# Recognizing the KH-like domain of Der

The KH-like domain of the GTPase Der from Brucella suis biovar 1 poses a problem of mixed chemistry. The site spans a helix and several strands, where valines and a tyrosine lie among threonines, arginines and lysines. A partner has to cover nonpolar surface while compensating any polar group that it takes out of water.

Target sequence: RRISTGRLNRWLEGVIAHQPPPAVSGRRLKVKYMTQVKTRPPGFVVSCSRPDAMPQSYVRYLINGLRETFDMPGVPIRLSLRTSD

The starting design is a helical minibinder of 90 residues: GYSKHELEDLGYEVVDLAIEEYEEEMVRAILEGRAKEAKKEFLRIVEKYAELNKARFRRMGVSEEEIEKVREFALGFSKNLFDDVKAFNQ

Modelled complex:
């Protein structure tokens, strides 16, 4: 079952407001959008400013939030970062 | 008029329809080494749903200028959406 992009991005705005990504090398990391692009297993694309600098702990934070909010306990979730240009 | 946020939500609806139609074929095309063809086809499907939804948007009171912004947003959002699909195959 696929989560709509509108629901995902409203959720993501709340997550970022609560716990923004850290600054890395003196520059803030920005997470802009999320979309679910596959369902088996659930796969999400996250648009952000510097994918290569995103800490794995923040990726884990997003995955745990997806599981909790959208009721996917124990589900393997795949999350891919891409540059938002 | 509609706010930027509201127009983006309509664009997300267009993209979601395209993803629902093309997800299985996109994955297959990438596994077969045809990712660039799949991306071109995905963008055509996004354009199709942007067009198919124009009548609904007009009934909602969305102006022609705003409808074009929805289309532009949907296409711009979609251009790199599947660039990293190989990363999902583990």
């Amino acid at each position: 079952r696929r989560i709509s992009t509108g629901r995902l991005n409203r959720w993501l705005e709340g997550v970022i407001a609560h716990q923004p990504p850290p600054a890395v090398s003196g520059r803030r990391l920005k997470v802009k959008y999320m979309t679910q692009v596959k369902t088996r297993p659930p796969g999400f694309v996250v648009s952000c400013s510097r994918p290569d600098a995103m800490p794995q702990s923040y990726v884990r934070y997003l995955i745990n939030g997806l599981r909790e909010t959208f009721d996917m306990p124990g589900v393997p979730i795949r999350l891919s970062l891409r540059t938002s240009d | 008029g509609y706010s930027k946020h509201e127009l983006e939500d309509l664009g997300y609806e267009v993209v979601d329809l395209a993803i629902e139609e093309y997800e299985e074929e996109m994955v297959r095309a990438i596994l077969e080494g045809r990712a660039k063809e799949a991306k071109k086809e995905f963008l055509r499907i996004v354009e199709k749903y942007a067009e198919l939804n124009k009548a609904r948007f007009r009934r909602m009171g969305v102006s022609e200028e705003e409808i074009e912004k929805v289309r532009e947003f949907a296409l711009g959002f979609s251009k790199n959406l599947f660039d990293d699909v190989k990363a999902f195959n583990q």

All structures and binding effects here are model predictions, and experiments might show otherwise. Each mutant is compared with the baseline, the best design up to that point.

## The helical face and the tail

Initially, the binder's helix 1 meets the target helix and nearby Arg2, while its helix 3 lies across the target strands.

The mutant Y12M, D16W, N80W is expected to be a far weaker binder. In the baseline, binder Tyr12 rests against target Thr5, Asn9 and Tyr33. One turn along helix 1, Asp16 forms a salt bridge with target Arg2 and hydrogen bonds to the side chain and backbone of Thr5. In helix 3, the backbone of Asn80 bonds to target Arg82. The mutant cannot be placed reliably and is dropped. Tryptophan cannot reproduce the bonding of a carboxylate, but the loss cannot be assigned to one mutation.

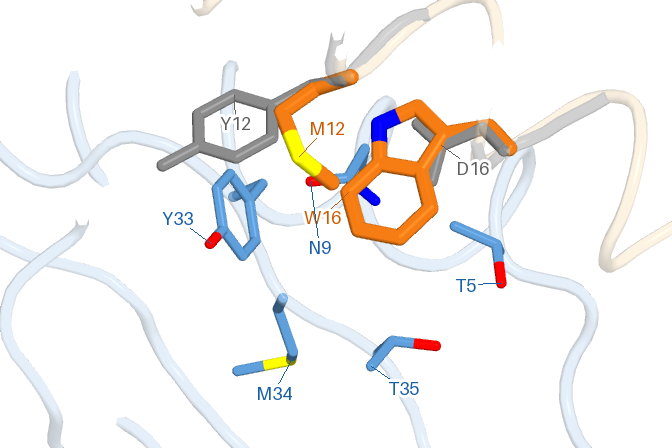
D16W and Y12M near target Thr5, Asn9 and Tyr33, with the old binder laid onto the new pose, old side chains gray, new ones orange and target residues blue. In every panel, a dashed line is a polar contact in that particular model; the text counts only contacts that most of the models share.

With Q90W, at the binder's tail, predicted affinity decreases slightly. The backbone hydrogen bond to target Arg78 survives, and the indole reaches target Val37 and Lys38. However, binder Glu23 loses its contacts with target Lys38 and Thr39, which may offset this and other new contacts. The baseline stands.

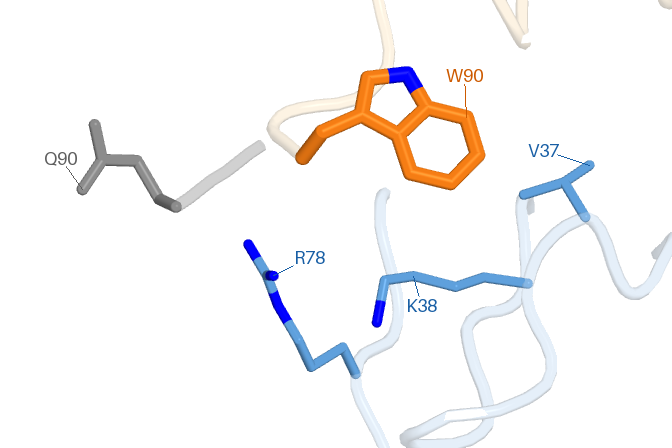
Q90W beside target Val37, Lys38 and Arg78, with the old binder superimposed on the new pose.

The combination E20D, D84A, A87F is strongly favored by the calculation. In helix 3, Asp84 and Ala87 only graze the target, whereas Ala84 sits against target Thr35 and Val45, and Phe87 covers target Val45, Leu81 and Arg82. In helix 1, Glu20 brushes target Arg2 and its replacement makes no lasting contact. The binder also shifts, bringing its His5 and Glu8 onto target Arg10. Removing a carboxylate and adding a ring plausibly suits the nonpolar part of the strands, although the contributions are not separated. All three mutations enter the baseline.

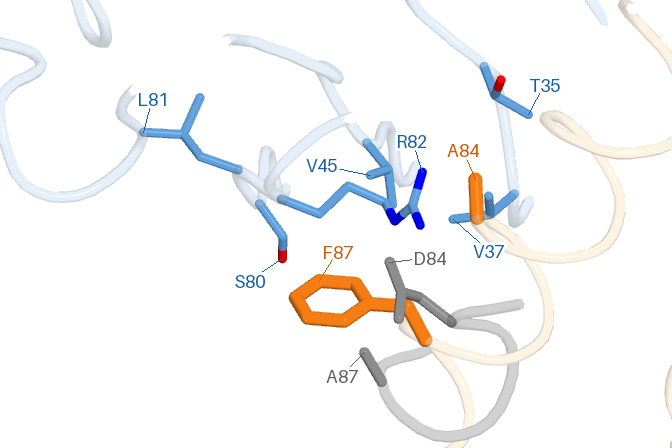
D84A and A87F with target Thr35, Val45, Leu81 and Arg82, the old binder overlaid on the new pose.

## Aromatic contacts on the two helices

D9Y, N80V and F88Q together are predicted to be highly deleterious. In the baseline, binder Asp9 pairs with target Arg10, binder Asn80 now hydrogen bonds to target Tyr33, and binder Phe88 lies against target Val37, Lys38 and Val45. Polar glutamine seems a poor substitute for a ring among valines, but a salt bridge and a hydrogen bond are given up too. No dependable bound structure emerges, and the mutant is discarded.

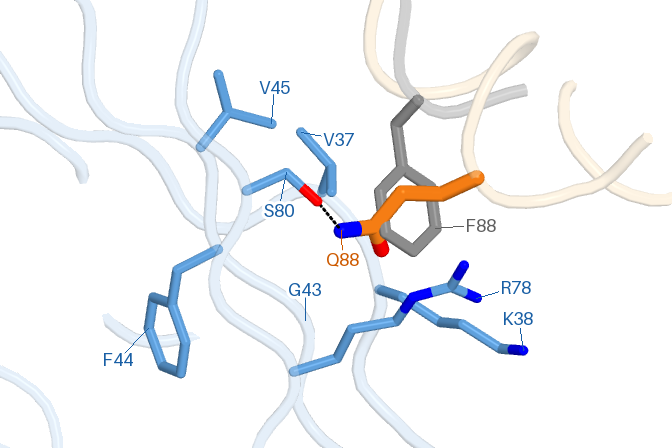
F88Q among target Val37, Lys38, Gly43, Val45 and Arg78.

Predicted affinity also decreases sharply with Y12T alone. Binder Tyr12 spans Thr5, Gly6 and Asn9 of the target helix, and with threonine the binder's placement becomes uncertain. The short, branched side chain probably cannot cover that surface, and it is also less suited to a helix. Tyr12 stays.

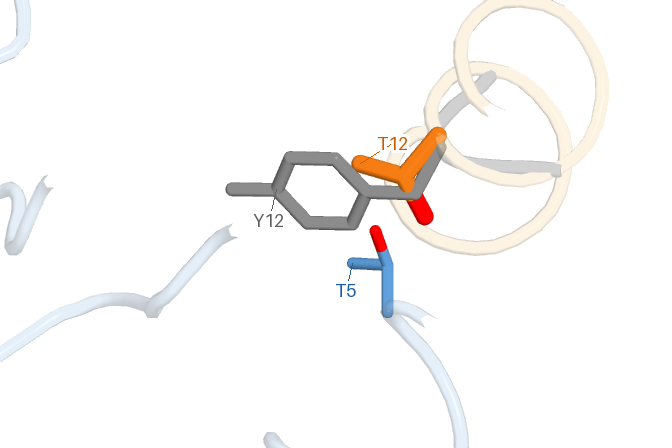
Y12T next to target Thr5, with the old binder laid onto the new pose.

## Helix 3 across the strands

V85Y is predicted to be slightly beneficial and joins the baseline. Binder Val85 scarcely reaches target Val37, while the longer tyrosine lies against it. Binder Phe88 also gains contact with target Gly43, though binder Glu23 loses a salt bridge to target Arg2. Better coverage of the strands may account for the small gain.

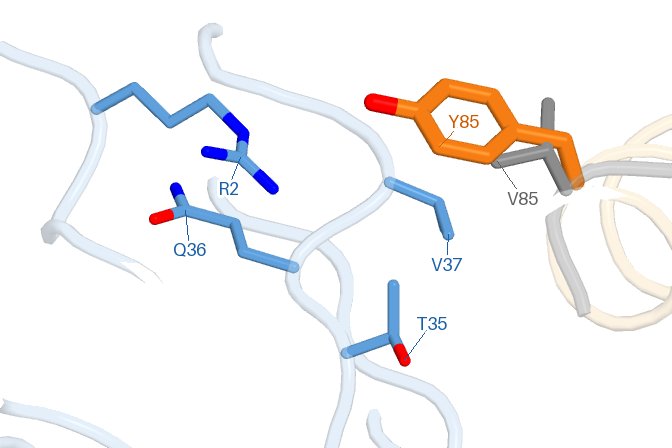
V85Y with target Arg2, Thr35, Gln36 and Val37.

The mutant N80E, L81H, N89Y is expected to be a slightly stronger binder, and it becomes the baseline. Binder Glu80 keeps the asparagine's contacts with target Tyr33, adding a salt bridge to Arg82 and a hydrogen bond to Ser84. Binder His81 touches target Thr35, as the leucine does. Binder Tyr89, replacing an unengaged asparagine, meets target Val37 and bonds to its backbone. The added polar pairings look complementary, but none can take the credit alone.

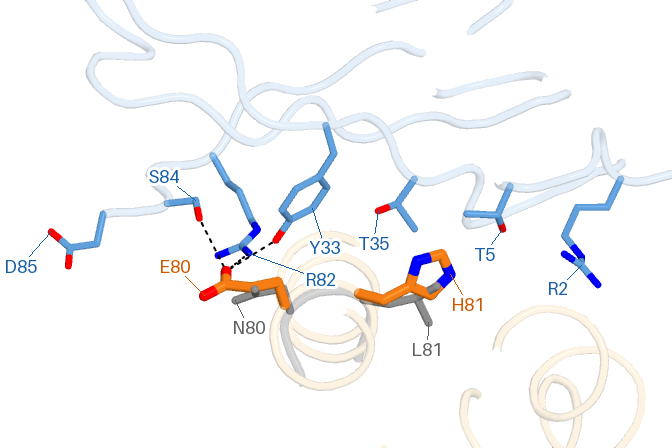
N80E and L81H near target Tyr33, Thr35, Arg82 and Ser84.

The calculation disfavors the combination E80L, A84D, F87S. Binder Leu80 still touches target Tyr33 but lacks the glutamate's polar bonds, and binder Ser87 leaves target Val45 and Leu81, only skimming Arg82. Binder Asp84 gains hydrogen bonds to target Tyr33 and Thr35 and a salt bridge to Arg82. These may not repay the cost of stripping water from a carboxylate beside target Val45, though the other mutations could contribute. None is kept.

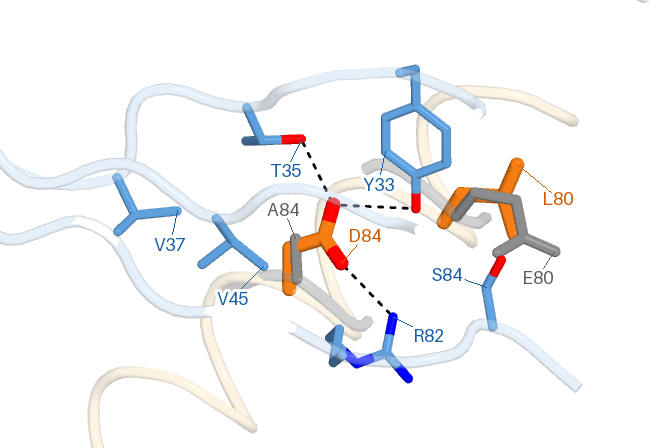
A84D and E80L with target Tyr33, Thr35, Val45 and Arg82.

A84Q on its own is predicted to be deleterious. Where binder Ala84 simply touches target Thr35 and Val45, glutamine also reaches Tyr33 and Arg82 and hydrogen bonds to Thr35, Ser47 and the Val45 backbone. A larger polar group may crowd this spot or cost too much to dehydrate, since hydrogen bonds at an interface largely replace those made with water. The baseline retains alanine.

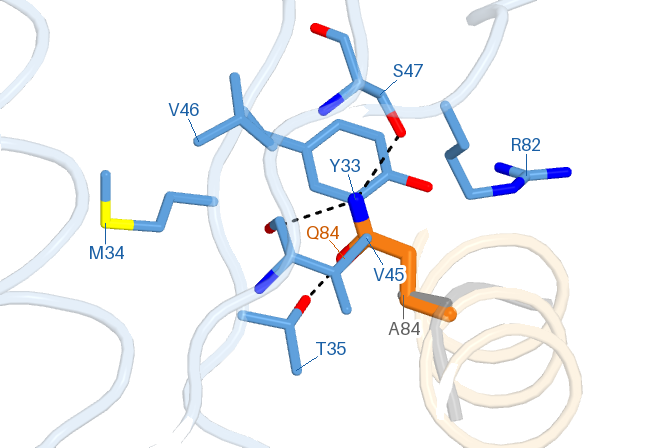
A84Q amid target Tyr33, Thr35, Val45, Ser47 and Arg82.

## Helix 2 and the margins of the site

L52K is predicted to be neutral and is not adopted. Neither leucine nor lysine at this helix 2 position holds a contact with the target, which probably explains the indifference.

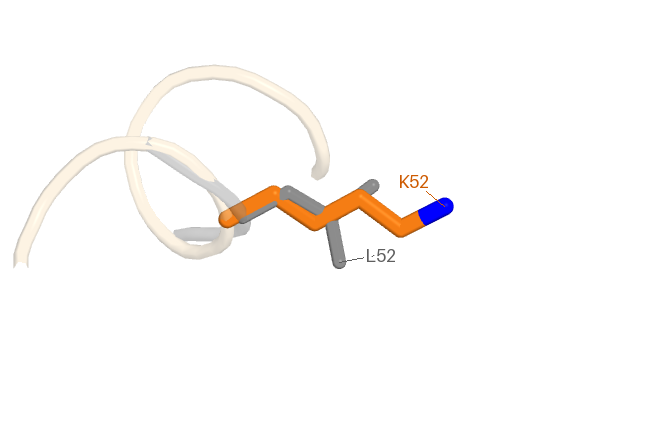
L52K, with no target residue near enough to be drawn.

For H5E, D83W and F87E together, predicted affinity decreases greatly. Binder Glu5 stays against target Arg10 but loses the histidine's hydrogen bond to target Glu13. Binder Trp83 leans on target Arg82, which the aspartate hardly reaches. Binder Glu87 trades the ring's packing for a salbridge to that arginine, while binder Glu80 loses its own. The new acids may be poorly placed, one near a like charge and the other competing for an existing partner. The baseline is unchanged.

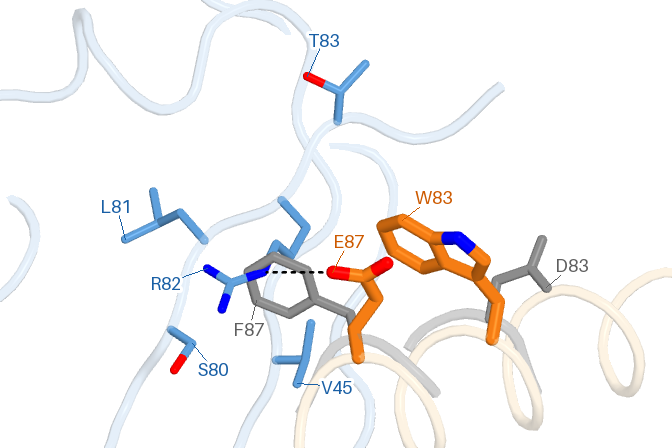
F87E and D83W beside target Val45, Leu81 and Arg82.

## Around target Val37 and Tyr33

With the reversion Y85V, predicted affinity increases, giving a new baseline. Binder Val85 keeps contact with target Val37 but gives up the tyrosine's contacts with Thr35 and the Gln36 backbone. Meanwhile, binder Phe77 settles against target Thr35 and binder His81 hydrogen bonds to it. The calculation's earlier slight preference for tyrosine predates the mutations at binder positions 80, 81 and 89, so the new neighbors may have made its bulk unhelpful.

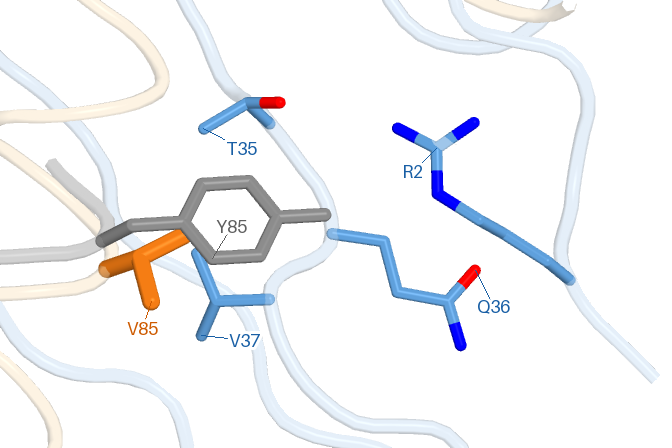
Y85V near target Thr35, Gln36 and Val37.

E80L alone leaves predicted affinity about the same, and Glu80 is retained. Leucine loses the salt bridge to target Arg82 but stays against target Tyr33, bonding to it through the binder backbone. The salt bridge thus appears to add little here, which suggests that E80L is not the main liability in the earlier triple mutant.

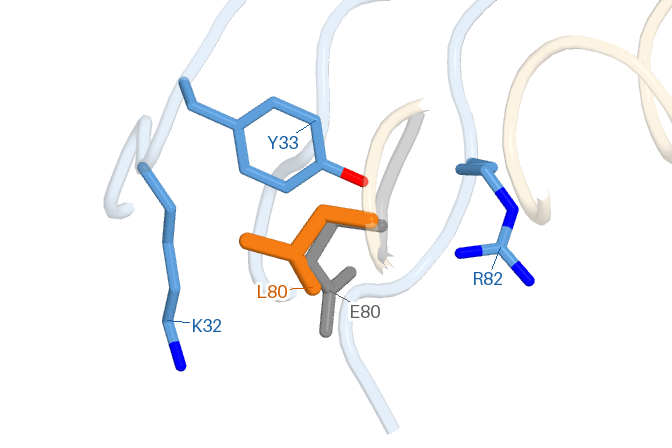
E80L with target Lys32, Tyr33 and Arg82.

## Around target Glu13 and Arg82

The mutant H5R, E24D, F87S is neither favored nor disfavored by the calculation and is not carried forward. Binder Arg5 replaces a hydrogen bond to target Glu13 with a salt bridge, but brings its positive charge close to target Arg10. Binder position 24 has no persistent contact with either acid in place. Binder Ser87 again gives up the ring's packing on target Val45, Leu81 and Arg82. Either Arg5 compensates, or Phe87 matters less than its contacts suggest.

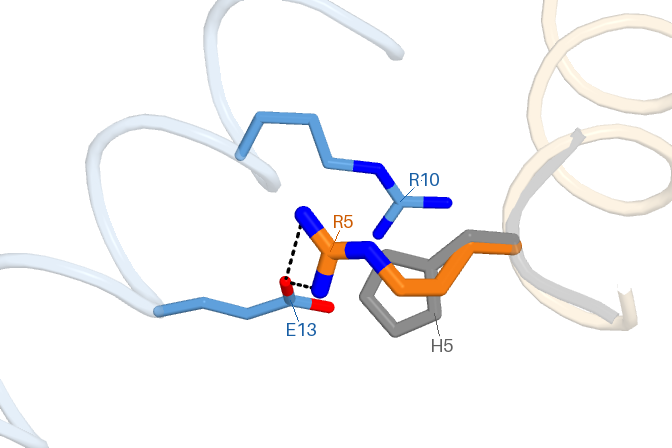
H5R beside target Arg10 and Glu13.

## The assembled interface

The best design overall is the baseline reached with Y85V. It carries E20D, N80E, L81H, D84A, A87F and N89Y, has a confidently modelled interface, and is expected to be a far stronger binder than the starting design.

Its sequence: GYSKHELEDLGYEVVDLAIDEYEEEMVRAILEGRAKEAKKEFLRIVEKYAELNKARFRRMGVSEEEIEKVREFALGFSKEHFDAVKFFYQ

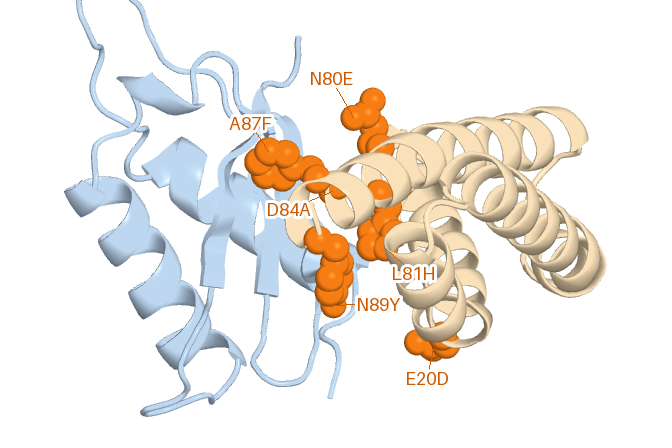
The whole final complex, with the target pale blue, the binder pale orange and side chains that differ from the start as orange spheres.

On the binder's helix 1, the predictions favor an aromatic Tyr12 against the target helix. Around it, the favored design has acids at positions 8 and 9 facing target Arg10, Asp16 engaging target Arg2 and Thr5, and a hydrogen bond donor at position 5 for target Glu13, though none of these polar residues is tested alone.

On helix 3, they favor a small, nonpolar Ala84 over target Val45, with Phe77 and Phe88 covering the strands. Phe87 extends that coverage but may be replaceable. Binder position 80 accepts glutamate or leucine against target Tyr33, and position 85 does better as valine once Glu80, His81 and Tyr89 are present. The predictions argue against shortening Tyr12 to threonine or putting a larger polar residue at position 84, however many bonds it offers. Less directly, from combined mutants, they also discourage removing Asp16 or Phe88 and placing acids at binder positions 5 and 87.